User: What is the target, and where does the binder sit on it?

Expert: The target is a RiboL-PSP-HEPN domain-containing protein from the Terrabacteria group, possibly just one domain of it. The binder, a nanobody, sits on a largely helical surface and its adjoining loops. All structures and outcomes here are computed predictions, and none comes from an experiment.

User: These are the sequences, each numbered sequentially rather than by an antibody scheme.

Target: MSAPLLSLDAENSQRLINQTLAAHREMIDALSLSDSRARRLAAVNVADREQLQRQATLVRFLSITESFCTERLLIEMEKAMAATSHPGAQVMWEDSHDRAIGTWDSLKQTYKSWLGVDPKLWETLLILAKARNAVAHGYGQLTWKQQRDPNKRRTMEGNFRKFGITMDGTRVVLAEKSIDDSADVCHTFIRSLDEALRIRS

Starting nanobody: EVQLVESGGGLVQPGGSLRLSCAASDYTLSNLLVGWYRQAPGKGREFVAAIFLFDVTGYADSVKGRFTISRDNSKNTVYLQMNSLRAEDTAVYYCAAVNFRRGANTYWGQGTQVTVSS

Computed backbone of the complex, before any changes:
Amino acid sequence: MSAPLLSLDAENSQRLINQTLAAHREMIDALSLSDSRARRLAAVNVADREQLQRQATLVRFLSITESFCTERLLIEMEKAMAATSHPGAQVMWEDSHDRAIGTWDSLKQTYKSWLGVDPKLWETLLILAKARNAVAHGYGQLTWKQQRDPNKRRTMEGNFRKFGITMDGTRVVLAEKSIDDSADVCHTFIRSLDEALRIRS
Amino acid sequence: EVQLVESGGGLVQPGGSLRLSCAASDYTLSNLLVGWYRQAPGKGREFVAAIFLFDVTGYADSVKGRFTISRDNSKNTVYLQMNSLRAEDTAVYYCAAVNFRRGANTYWGQGTQVTVSS
């Protein structure tokens, strides 16, 4: 029997992404089917509700992907600690693992530098994570930290446009393209990481 | 195979200081768990200090406050600064590194003697 293409954890994560996307599309379709003379009066309400739905979906995609990435890191590091005879290794890992899983940069550093695992699309996920941060922590607007350096802000906004993400002042505006592309990026990253982990051992 | 070379050992009076160095020529130490261990005559090898991911450090209680482990990535070297040395610090000091990329293999240096005596 050949090995499966994806681990169980990766298959579960892919299923959750797909379920989230399907539910999102059903909600967007339901919101856009209004056909009454009150349509113009409710138009701002529908656009606001569609934006809230897109925001929730983006956050959900990143949460699923981060959970897969962090849980697999913890499993692999625990295996590595158990394989070594150094009496301090487990304690030092316990002292450092919250930092290792605390940011995308720390996850990348730990995977790449310490485990030699380098999946595709780290930089692309960082772009989506910055959009998620505005949505989740900036109340739909760029956070103060994201606004602080005009050059970095301009670069970030240029990257956002690659995903159909536009700006209304400091407010981040998601499109359906933003959701479709985010799902594809999450799927590709999860598959790439899962494959790299299988090859490692 | 990782080749670790310790240096900086010697004879020193109580209360004195020494700095041990651990270098590798063929591997990047910043990607490894690097530790210092010591072995006094007739005793087992004892953990002294280690430096890990994000420069997190750990120390044995017997050396806390007196010894400091550090890393200079530009020189690919890990240091153990030993201050307020005591007779009980007399031992052979070993550098050890663990590479988690390949089965958590442990690599040991040859050791450097530290003798604290009047």

With this design as the reference, what does L to N at position 53 of the binder do?

Expert: It is predicted to be deleterious. L53, in CDR2, lies against the target's T110 and W114, whereas the asparagine variant cannot be placed reliably. A polar amide is probably a poor substitute for a hydrocarbon beside a tryptophan ring.

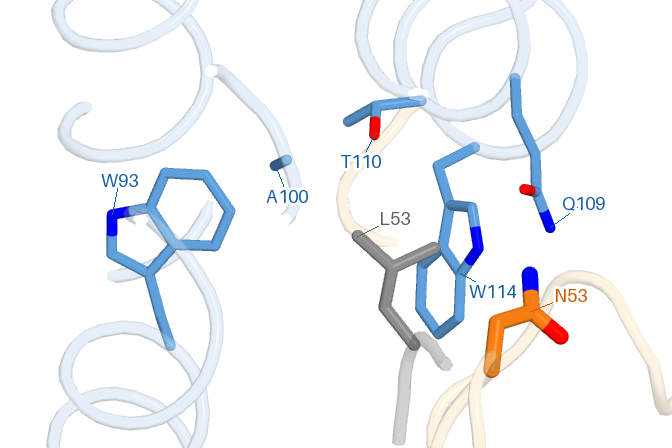
L to N at position 53 near target T110 and W114, with the old side chain gray, the new one orange and target residues blue. Here and below, any dashes link polar atoms that lie close in one sampled model; some don't hold up in repeat predictions, and the text doesn't count them.

User: And A to S at position 104?

Expert: The change is predicted to be neutral, so the reference stays. This CDR3 residue touches the target's A83 and T84 either way, and serine adds a hydrogen bond to the backbone of A80. That bond may only repay the cost of taking the hydroxyl out of water.

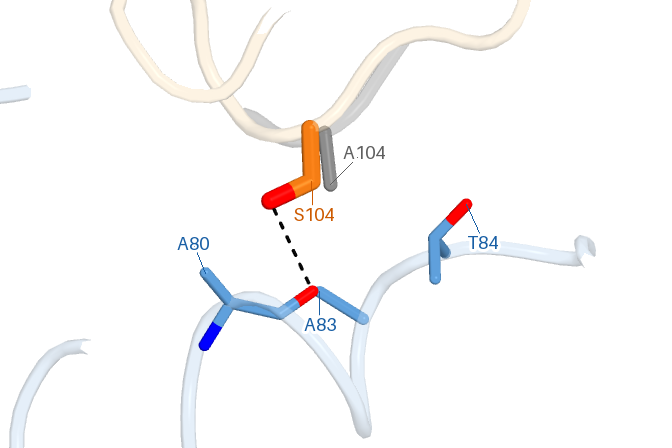
A to S at position 104, with target A80, A83 and T84.

User: What about L to Y at position 53?

Expert: The variant ranks worse. Leucine's fit against target T110 and W114 gives way to an uncertain binding arrangement. Tyrosine offers plenty of nonpolar surface, but its broad, rigid ring may not fit the space.

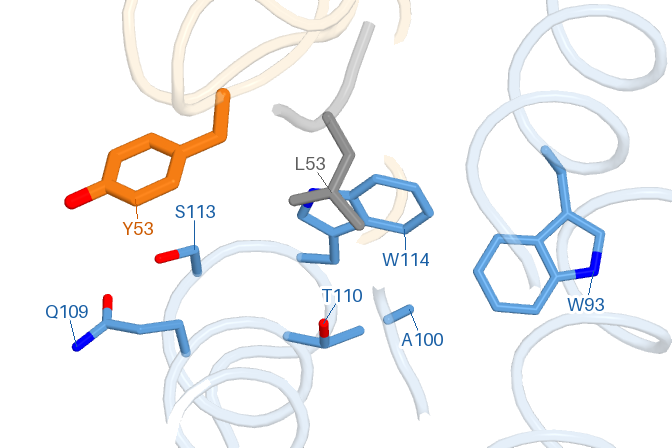
L to Y at position 53, with target W93, T110 and W114.

User: Suppose that tyrosine comes with L to N at position 32.

Expert: Predicted affinity is again lower than the reference's. L32, in CDR1, only grazes target W114, which L53 leans on, and the variant has no dependable placement. Since Y53 alone also ranks worse, this says little about N32.

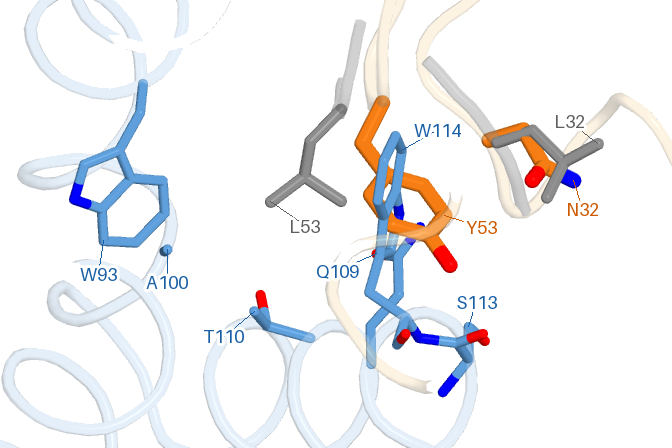
L to Y at position 53 and L to N at position 32, with target T110, S113 and W114.

User: How about L to F at position 33 with L to N at position 53?

Expert: The pair is expected to hurt. In the reference, L33 of CDR1 meets target A89 and M92, and L53 meets T110 and W114. The new contacts are too uncertain to describe, and N53 is unfavorable by itself, so the effect of F33 is unknown.

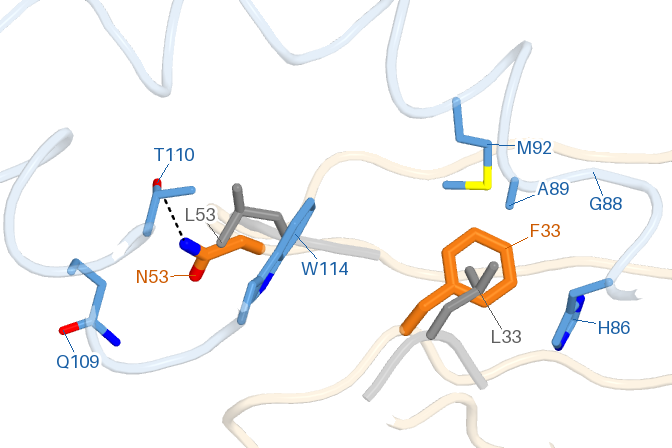
L to F at position 33 and L to N at position 53, with target A89, M92, T110 and W114.

User: What happens with F to H at position 100?

Expert: This variant is predicted to bind worse. F100, in CDR3, nestles among target A80, M81 and W114 while its backbone hydrogen-bonds to R200. With histidine, no convincing complex emerges. Its smaller, more polar ring probably suits this greasy patch less well.

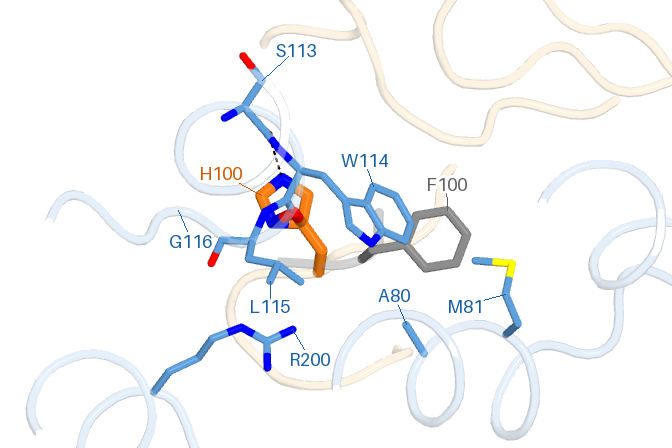
F to H at position 100, with target A80, M81, W114 and R200.

User: And L to M at position 53?

Expert: Predicted affinity is far higher, and this variant becomes the reference. Methionine keeps the contact with target W114 and trades T110 for W93 and S96. Elsewhere, the binder's F54 gains contact with S96, and its A104 loses T84. A flexible, unbranched, nonpolar chain plausibly reaches between the tryptophans in a way that leucine, asparagine and tyrosine cannot.

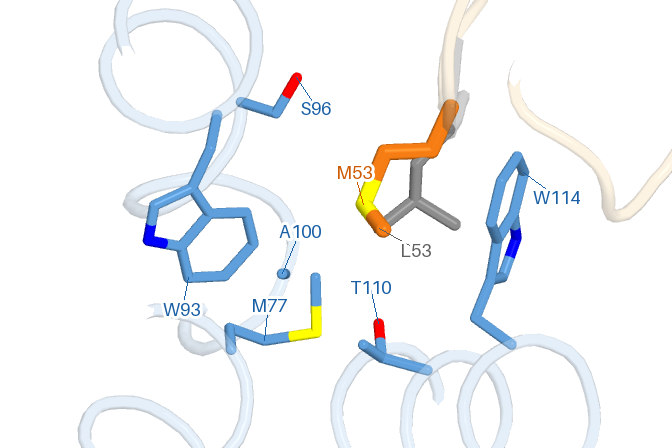
L to M at position 53, with target W93, S96, T110 and W114.

User: With M53 in place, what does F to V at position 100 do?

Expert: It is expected to hurt. In this reference, F100 touches target A80, M81 and T84, with the backbone bond to R200. Valine contacts M81 and W114 but gives up the rest. It is nonpolar, yet seems too short to fill the patch.

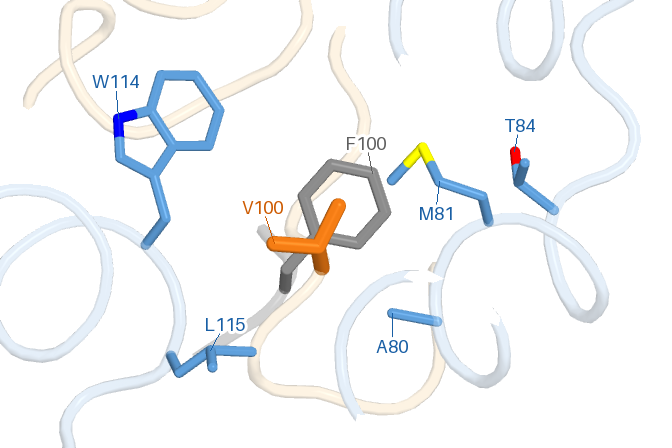
F to V at position 100, with target A80, M81, T84 and W114.

User: What about N to Y at position 31?

Expert: The change is predicted to be beneficial and is carried forward. N31, in CDR1, touches just target S113. Tyrosine keeps that contact, extends to Q109 and W114, and hydrogen-bonds to Q109. A ring tipped with a hydroxyl seems well matched to this partly aromatic, partly polar surface.

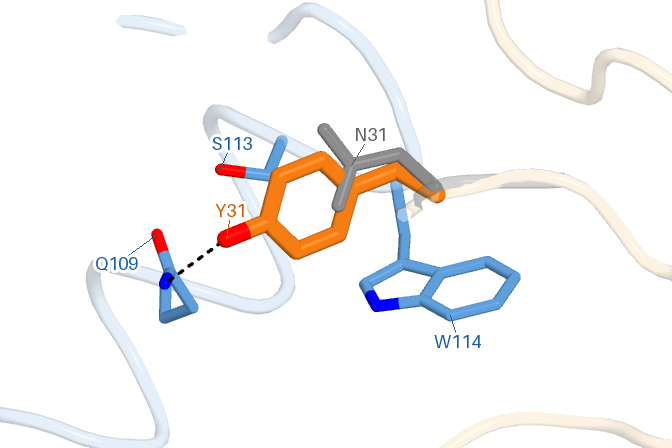
N to Y at position 31, with target Q109, S113 and W114.

User: And R to Y at position 101?

Expert: It ranks about level with the reference, so arginine stays. R101, in CDR3, rests on target L115 and G116. Tyrosine does too, adding contact with W114, a hydrogen bond to the backbone of S113, and one from its own backbone to R200. The contacts do not explain why these additions bring no predicted gain.

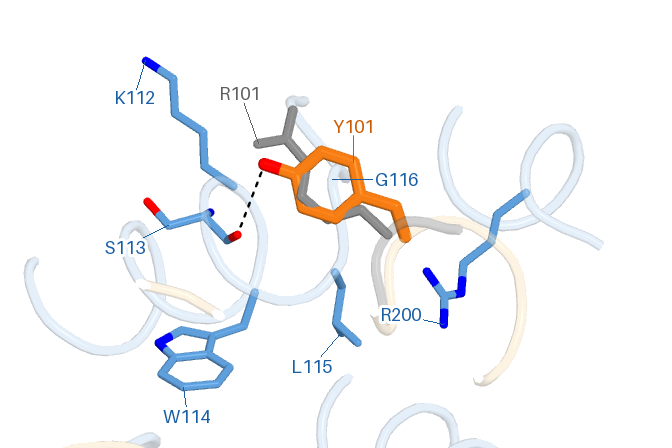
R to Y at position 101, with target S113, W114, L115, G116 and R200.

User: How does F to S at position 100 fare?

Expert: It is predicted to be strongly deleterious. Serine still touches target A80 and W114, keeps the R200 bond and adds a backbone-to-backbone bond with W114, but it loses M81. The surroundings shift too: the binder's L33 and V98 now touch W114, while Y31 moves toward T110 and loses both W114 and its Q109 bond. Apparently a backbone bond cannot replace the nonpolar bulk of phenylalanine.

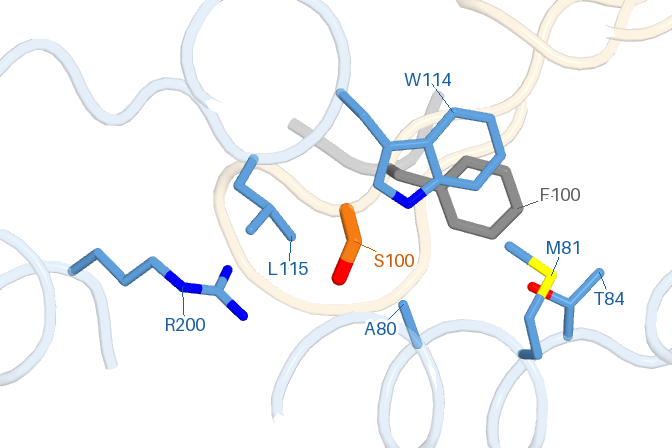
F to S at position 100, with target A80, M81, W114 and R200.

User: What about Y to N at position 31 together with F to E at position 54?

Expert: The variant ranks far worse. It removes the Y31 ring from target Q109, S113 and W114, and the F54 ring, in CDR2, from S96, R99 and A100. Where it would bind is unclear. Going back to N31 undoes an earlier gain, so glutamate's share of the loss cannot be separated out.

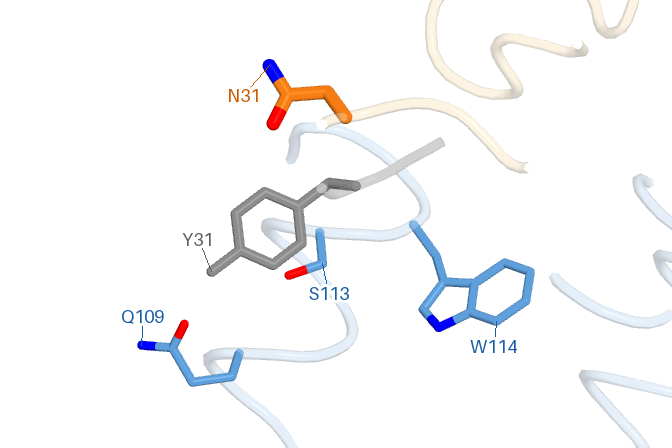
Y to N at position 31, with target Q109, S113 and W114.

User: And V to P at position 56 with V to S at position 98?

Expert: Together they are expected to hurt badly. At 56, in CDR2, valine touches target M92 and D95, whereas proline touches S96 instead. At 98, in CDR3, valine lies against target H86, which serine hardly reaches. The binder's Y31 also loses W114 and its Q109 bond, and F47 loses P87, despite new contacts from F54 and R101. Proline may distort the loop and serine may leave a gap, but neither is tested alone.

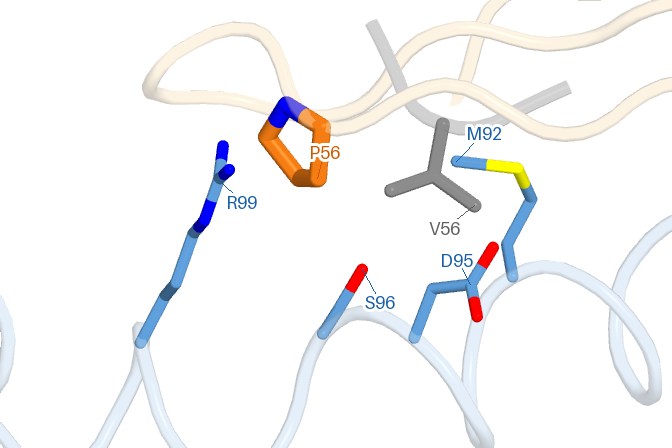
V to P at position 56, with target M92, D95, S96 and R99.

User: What does F to A at position 54 do?

Expert: Predicted affinity is much lower. Phenylalanine covers target S96, R99 and A100, and with only a methyl group there, the nanobody finds no well-defined position. The ring probably provides an important broad contact with this helix, including the long side chain of R99.

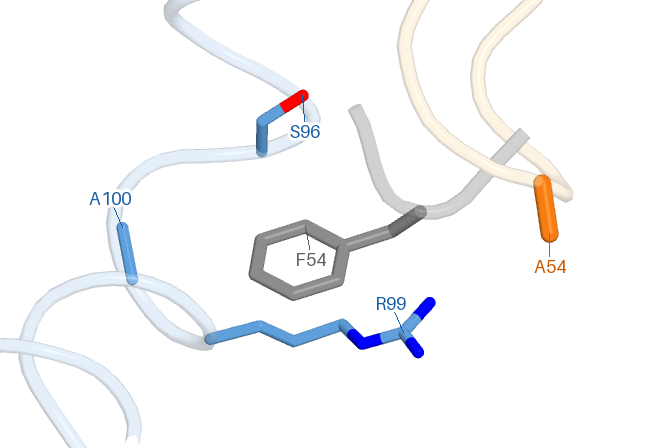
F to A at position 54, with target S96, R99 and A100.

User: How about G to Y at position 35 with V to T at position 56?

Expert: This variant is predicted to bind better and becomes the reference. G35, in CDR1, only brushes target H86, while tyrosine lies against H86 and P87 and hydrogen-bonds to the backbone of P87. Threonine at 56 keeps valine's contact with M92, drops D95, and hydrogen-bonds to S96 and R99. The binder's T106 also gains a bond to H86, although L33 loses H86 and Y37 loses P87.

Tyrosine plausibly fills empty space, and threonine keeps valine's shape while offering a hydroxyl to polar neighbors. Because they arrive together, neither can take the credit alone.

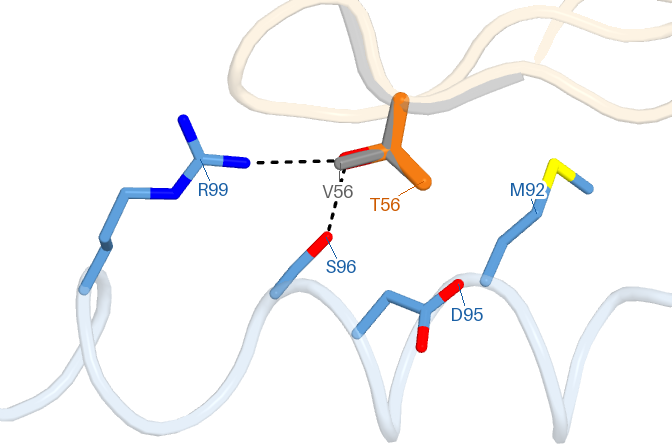
V to T at position 56, with target M92, D95, S96 and R99.

User: And F to S at position 54?

Expert: It ranks far worse than the new reference. The ring's contacts with target S96, R99 and A100 give way to an unresolved binding mode. As with alanine, the side chain is likely too small, and a hydroxyl does not appear to compensate.

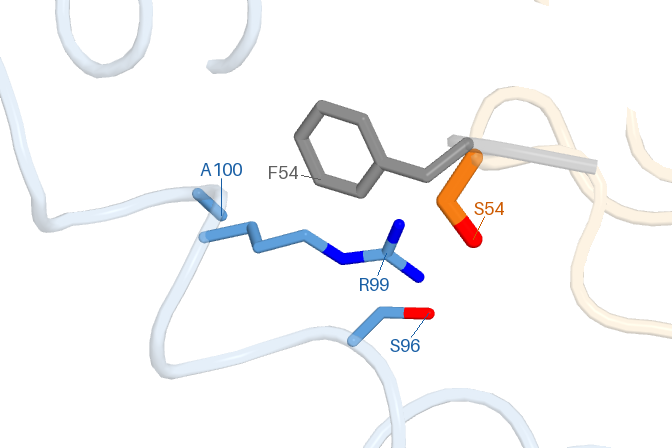
F to S at position 54, with target S96, R99 and A100.

User: What about S to R at position 30 with F to P at position 54?

Expert: The pair is predicted to be strongly deleterious. S30, in CDR1, has only a glancing contact with target W114, while F54 spans S96, R99 and A100. No trustworthy structure shows what replaces these contacts. Losing the ring could be enough, judging by alanine and serine, so the effect of R30 remains open.

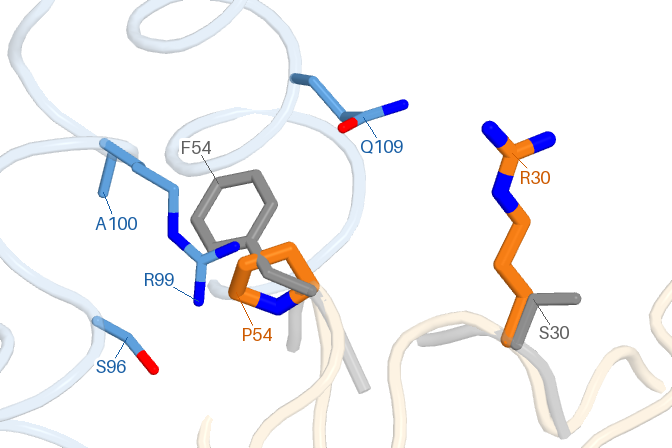
F to P at position 54 and S to R at position 30, with target S96, R99, A100 and Q109.

User: Which design comes out best overall?

Expert: The one combining N to Y at position 31, G to Y at position 35, L to M at position 53 and V to T at position 56. It is predicted to bind far better than the starting nanobody, with a confidently modelled interface.

Final nanobody: EVQLVESGGGLVQPGGSLRLSCAASDYTLSYLLVYWYRQAPGKGREFVAAIFMFDTTGYADSVKGRFTISRDNSKNTVYLQMNSLRAEDTAVYYCAAVNFRRGANTYWGQGTQVTVSS

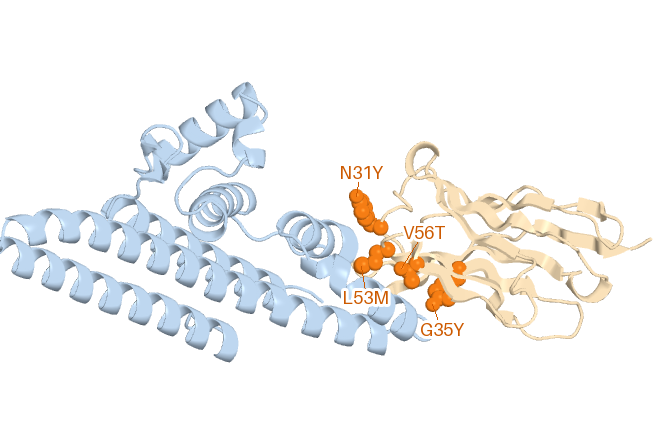
The whole final complex, with the target pale blue, the binder pale orange and the side chains that differ from the start as orange spheres.

User: So what does this target want from a binder?

Expert: The predictions favor nonpolar side chains that fit closely around the target's W93 and W114. On the binder, that means flexible methionine at 53, with phenylalanine at 54 over target S96, R99 and A100, and another at 100 against A80, M81 and W114. The binder's F52, never varied, also touches both tryptophans and M92.

Around this core, they favor side chains that combine close contact with hydrogen bonding: tyrosine at 31 toward target Q109 and, as a pair, tyrosine at 35 on the H86 and P87 loop with threonine at 56 beside S96 and R99. Serine at 104 and tyrosine at 101 are tolerated, but their added bonds bring no predicted benefit.

They disfavor asparagine or tyrosine at 53, small replacements at 54, histidine, valine or serine at 100, and proline at 56 combined with serine at 98.